# Editing a nanobody against YukD

The target is YukD, a WXG100 protein secretion system (Wss) protein from unclassified Lachnospiraceae, possibly represented here by a single domain: MINVDIYIASMDQNMEFNLDEDTRIRTVLSEIINVMESWLKTSVESDAAGFCLCSKRLEFILNQELTLSESGIKNGDHLILV

The starting binder is a 124-residue nanobody, numbered sequentially along its chain: QVQLVESGGGLVQPGGSLRLSCAASGFTVSTYTMGWFRQDPGKEREFVAALNSFTGDTAYADSVKGRFTISRDNAKNTLYLQMNNPKPEDTAVYYCARVIAISGSYSVSNASYWGQGTQVTVSS

The site combines the target's strand residues Asp5 and Asp12 to Asn18 with a helical surface from Glu31 to Leu40. All structures and outcomes here are computed predictions, and none is a laboratory measurement. Each mutant is made from, and compared with, the best design so far, called the incumbent.

## CDR3 and CDR1 along the helix and strands

S103R replaces a CDR3 serine that only grazes the target's Ser38. The modelled interaction gets weaker. The mutant has no reliable placement on the target, and the serine's marginal contact does not explain the result.

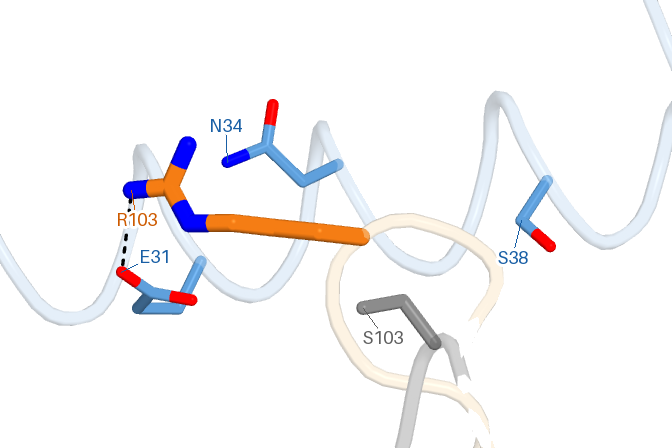
S103R near the target's Glu31, Asn34 and Ser38, with the old side chain gray, the new one orange and target residues blue. Dashes in these pictures mark polar contacts in a single prediction; the text goes by what most predictions agree on, which may be fewer bonds.

Y32S changes a CDR1 tyrosine that hydrogen-bonds to the target's Asp5 and rests against both Asp5 and Asn14. The edit is predicted to diminish binding. No dependable new contacts emerge; serine keeps a hydroxyl, but probably lacks the reach and packing surface of the ring.

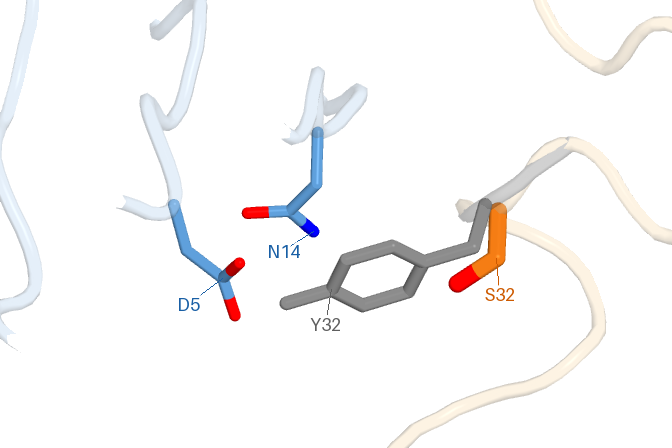
Y32S beside the target's Asp5 and Asn14.

Y32D puts a carboxylate in place of the same ring, next to the target's Asp5 and Asn14. The result is a predicted loss, with an uncertain binding mode. Aspartate gives up the aromatic surface and may also be repelled by Asp5.

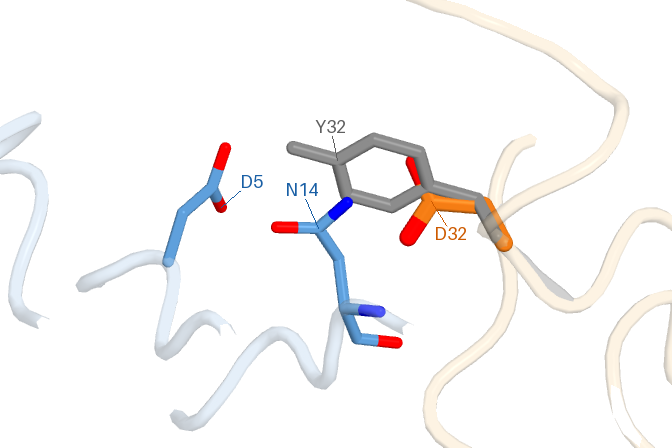
Y32D with the target's Asp5 and Asn14.

A101R lengthens a CDR3 alanine that nestles among the target's Met15, Phe17 and Trp39 and shares a backbone hydrogen bond with Glu16. This is predicted to destabilize the complex. Arginine's position is unresolved, but a long, charged side chain plausibly fits poorly in a hydrophobic spot where the backbones come so close.

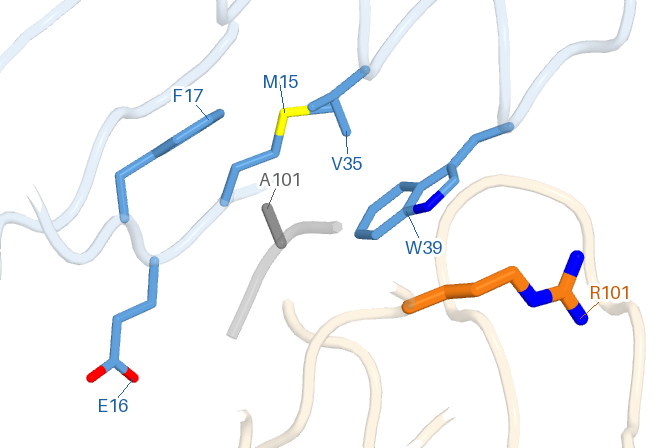
A101R among the target's Met15, Glu16, Phe17, Val35 and Trp39.

S103N swaps the serine at the fringe of the target's Ser38 for an amide. Predicted binding diminishes. The mutant settles into no clear orientation, and the contacts offer no evident cause.

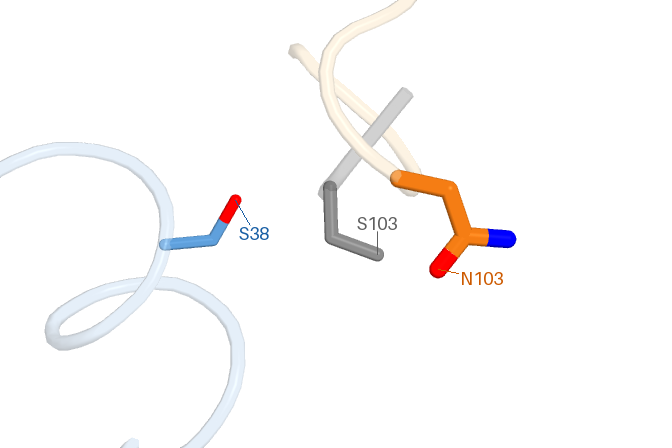
S103N next to the target's Ser38.

I100V trims one carbon from a CDR3 isoleucine that lies against the target's Glu16 and Phe17. The modelled interaction weakens. The new contacts cannot be assigned with confidence, though valine may be too short to cover this part of the strand.

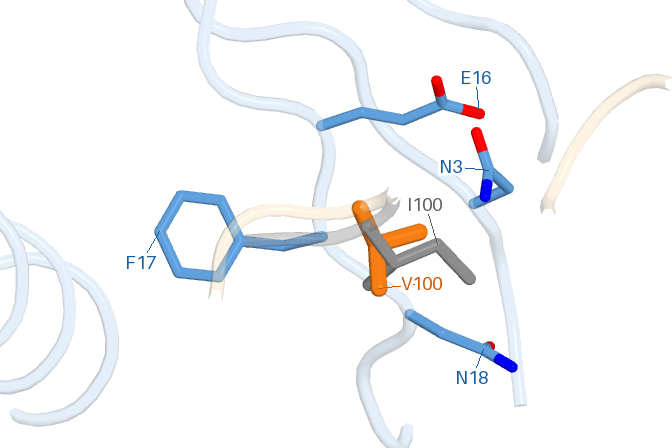
I100V with the target's Asn3, Glu16, Phe17 and Asn18.

Y32W enlarges the CDR1 ring that meets the target's Asp5 and Asn14. The edit is predicted to destabilize the complex, and no trustworthy arrangement is found. Aromatic character alone seems insufficient, perhaps because tryptophan is bulkier and lacks the hydroxyl that tyrosine offers Asp5.

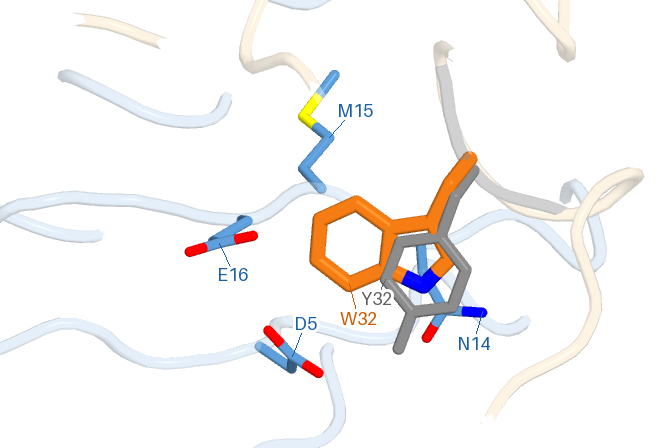
Y32W alongside the target's Asp5, Asn14, Met15 and Glu16.

## Polar contacts with the target's Gln13, Asp5 and Glu16

S53A removes the hydroxyl from a CDR2 serine that hydrogen-bonds to the target's Gln13. A predicted loss follows, leaving the geometry of the complex in doubt. Alanine's side chain cannot form that bond, which is a likely cause.

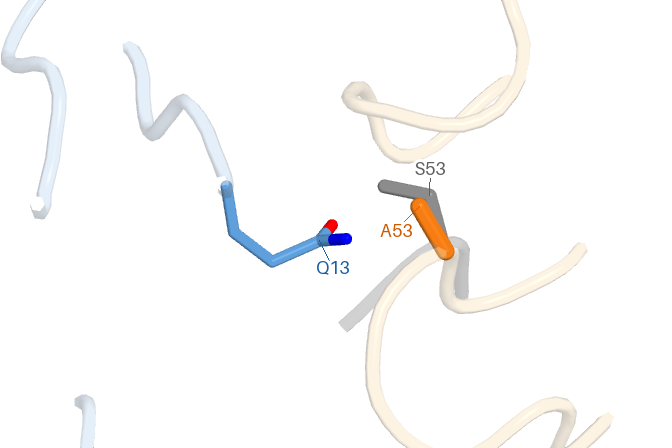
S53A beside the target's Gln13.

R98Y replaces a CDR3 arginine that forms salt bridges with the target's Asp5 and Glu16. The modelled interaction gets weaker. Tyrosine cannot be placed reliably, and a neutral ring is presumably a poor substitute for a positive charge between these carboxylates.

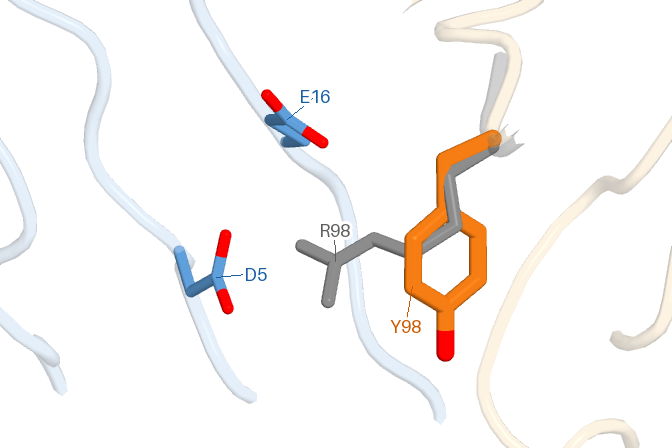
R98Y with the target's Asp5 and Glu16.

S53F trades the serine bonded to the target's Gln13 for a large nonpolar ring. It is predicted to diminish binding, so the starting design remains the incumbent. No well-defined interface results; phenylalanine has no hydrogen-bonding group on its side chain and may crowd the strand.

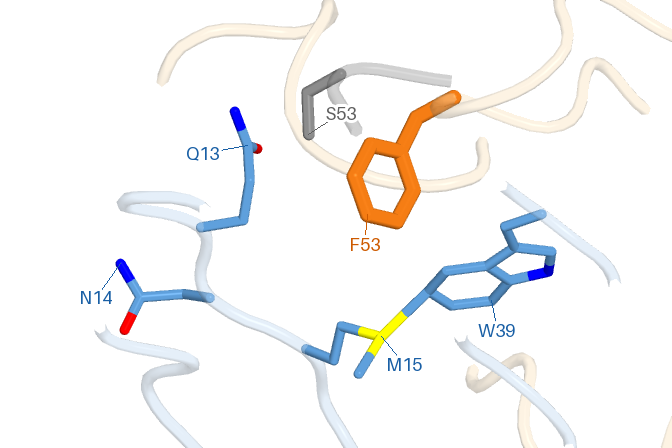
S53F near the target's Gln13, Asn14, Met15 and Trp39.

## The strand and helix flanks

T31K+I102L+S103R edits CDR1 and CDR3 together. In the incumbent, Thr31 hydrogen-bonds to the target's Asn14, including a backbone-to-backbone link. The binder's Ile102 makes a backbone hydrogen bond to the target's Trp39, and its Ser103 just brushes the target's Ser38. The modelled interaction gets much stronger, and this mutant becomes the incumbent with all three edits.

The binder's Lys31 keeps the backbone link and adds a salt bridge to the target's Asp12, while its Leu102 preserves the bond to Trp39. Its Arg103 pairs with the target's Glu31 and lies along Asn34 and Val35 of the helix. Nearby, the binder's Ser30 gains a backbone hydrogen bond to the target's Gln13, and the binder's Tyr32 now bonds to the target's Asn14 and leans on Glu16.

Matching acidic residues on both flanks with positive charges plausibly anchors the nanobody, but no single edit can take the credit. S103R alone is a predicted loss, so its effect appears to depend on the accompanying edits.

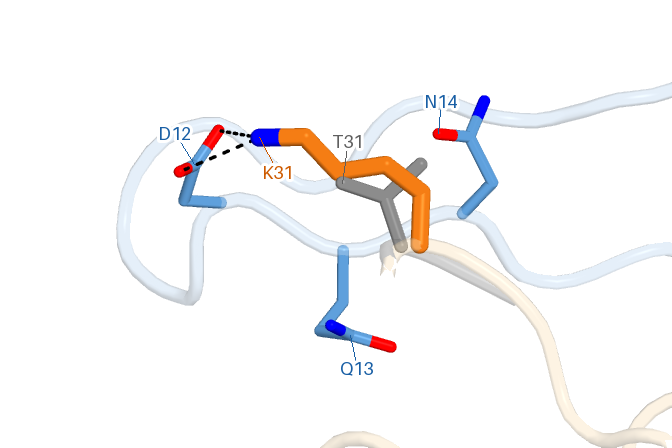
T31K with the target's Asp12, Gln13 and Asn14.

Y32L+N52W+R98S alters all three binder loops. Tyr32 contacts the target's Asp5, Asn14 and Glu16; Asn52 of CDR2 skims the target's Trp39; and Arg98 of CDR3 forms salt bridges with Asp5 and Glu16. The outcome is a large predicted loss, without a credible bound arrangement. Removing the hydroxyl and the charge that face the target's Asp5 is a likely contributor, in keeping with the earlier edits at binder positions 32 and 98. The effect of N52W cannot be separated out.

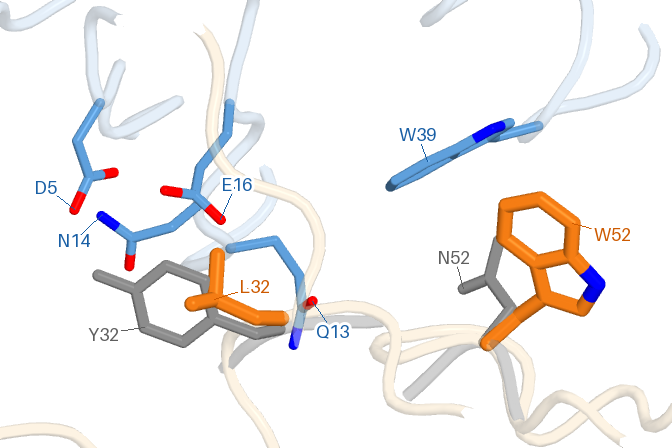
Y32L and N52W with the target's Asp5, Gln13, Asn14, Glu16 and Trp39.

## Loop positions on and off the strand face

N110S changes a CDR3 asparagine that has no persistent contact with the target. The edit is predicted to boost binding and is carried forward in the new incumbent. Serine makes no lasting contact either, so the interface does not explain the gain. An influence on loop shape is possible but unproven.

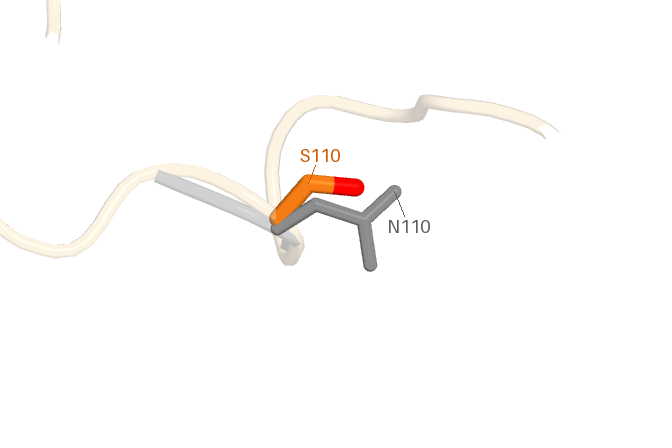
N110S, with no target residue close enough to be drawn.

S53H introduces an imidazole at a CDR2 serine that, in this incumbent, is only in light contact with the target's Gln13. The modelled interaction gets much weaker, and the nanobody's placement becomes unreliable. Histidine, like phenylalanine, may be too large. Taken with the alanine result, this suggests a preference for a side chain that is both small and polar.

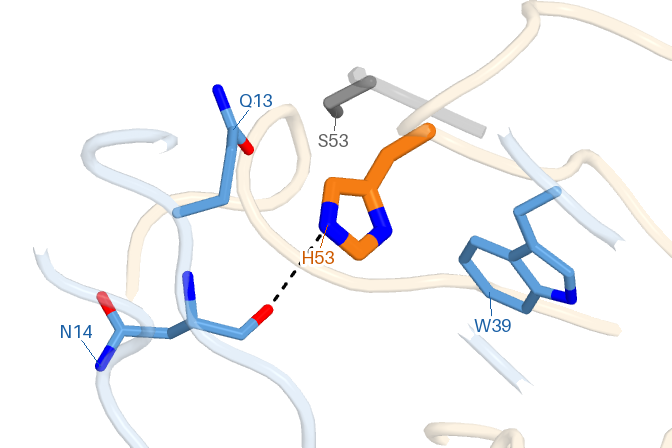
S53H near the target's Gln13, Asn14 and Trp39.

I100L moves the branch point of the CDR3 isoleucine, which now rests against the target's Glu16 alone. The edit is predicted to stabilize the complex, and the mutant becomes the incumbent. Leucine contacts both Glu16 and the target's Phe17, recovering a contact present in the starting design. Branching farther from the backbone may let it cover the strand better than either isoleucine or valine.

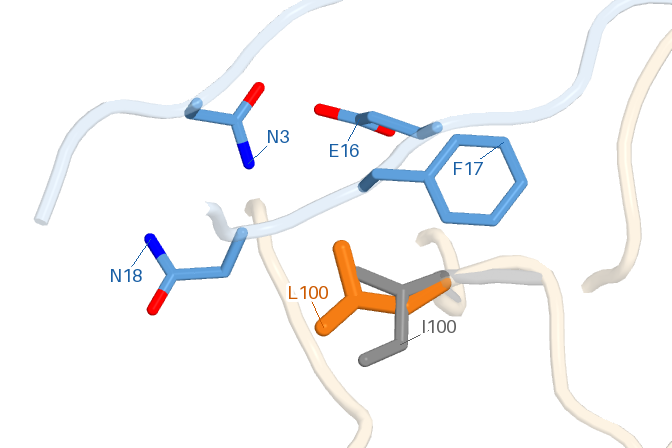
I100L with the target's Asn3, Glu16, Phe17 and Asn18.

Y32N substitutes an amide for the CDR1 tyrosine, which both hydrogen-bonds to and lies against the target's Asp5 and Asn14. This is predicted to diminish binding sharply, and no convincing interface remains. Asparagine can form hydrogen bonds, but like the other replacements here it probably cannot reproduce tyrosine's combination of a flat ring and a distant hydroxyl.

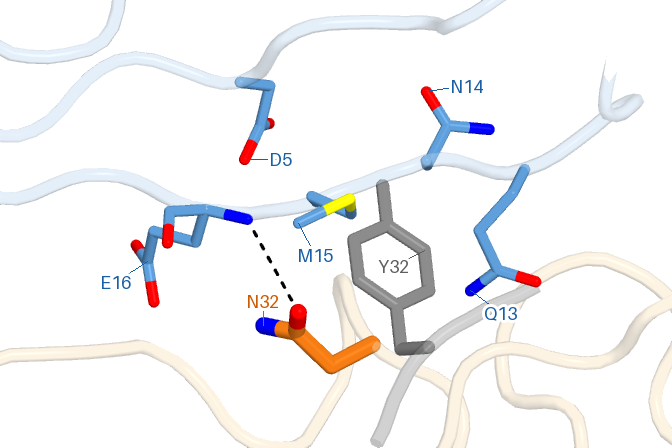
Y32N among the target's Asp5, Gln13, Asn14, Met15 and Glu16.

## The whole interface

The best design overall carries T31K+I100L+I102L+S103R+N110S. It represents a large predicted gain over the start, and its interface is modelled with confidence.

Its sequence is: QVQLVESGGGLVQPGGSLRLSCAASGFTVSKYTMGWFRQDPGKEREFVAALNSFTGDTAYADSVKGRFTISRDNAKNTLYLQMNNPKPEDTAVYYCARVLALRGSYSVSSASYWGQGTQVTVSS

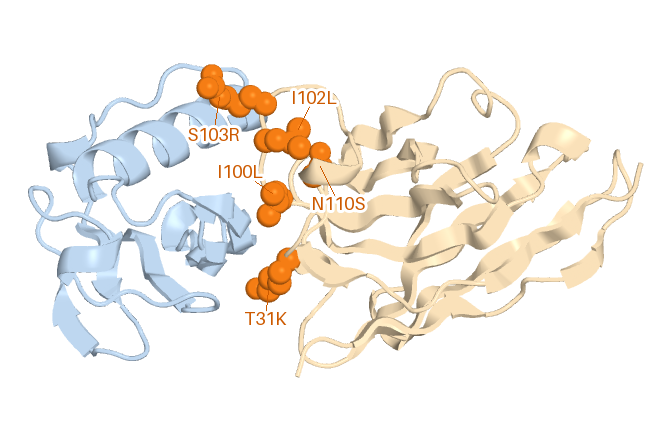
The final complex, with the target pale blue, the binder pale orange and the side chains that differ from the start as orange spheres.

Along the target's strands, the predictions favor backbone pairing supported by polar and charged side chains. Binder positions 31 and 101 pair with the backbones of the target's Asn14 and Glu16, respectively. Tyrosine is preferred at binder position 32, facing Asp5 and Asn14, and arginine at 98, bridging Asp5 and Glu16. On the flanks, the binder's Lys31 and Arg103 reach the target's Asp12 and Glu31, although they are supported only as a set with the binder's Leu102.

On the hydrophobic surface around the target's Phe17 and Trp39, the predictions favor leucine at binder position 100 and a small alanine at 101. The binder's Asn52, Phe54 and Thr55 also lie against Trp39, with Phe54 extending to the target's Met11, Gln13 and Leu40, but none of these binder residues is tested on its own. Serine is favored at binder position 53 and, for reasons the contacts leave open, at 110.

The predictions argue against replacing the binder's Tyr32, removing the charge at 98, shortening the side chain at 100, putting a long charged residue at 101, or making position 53 bulky or nonpolar.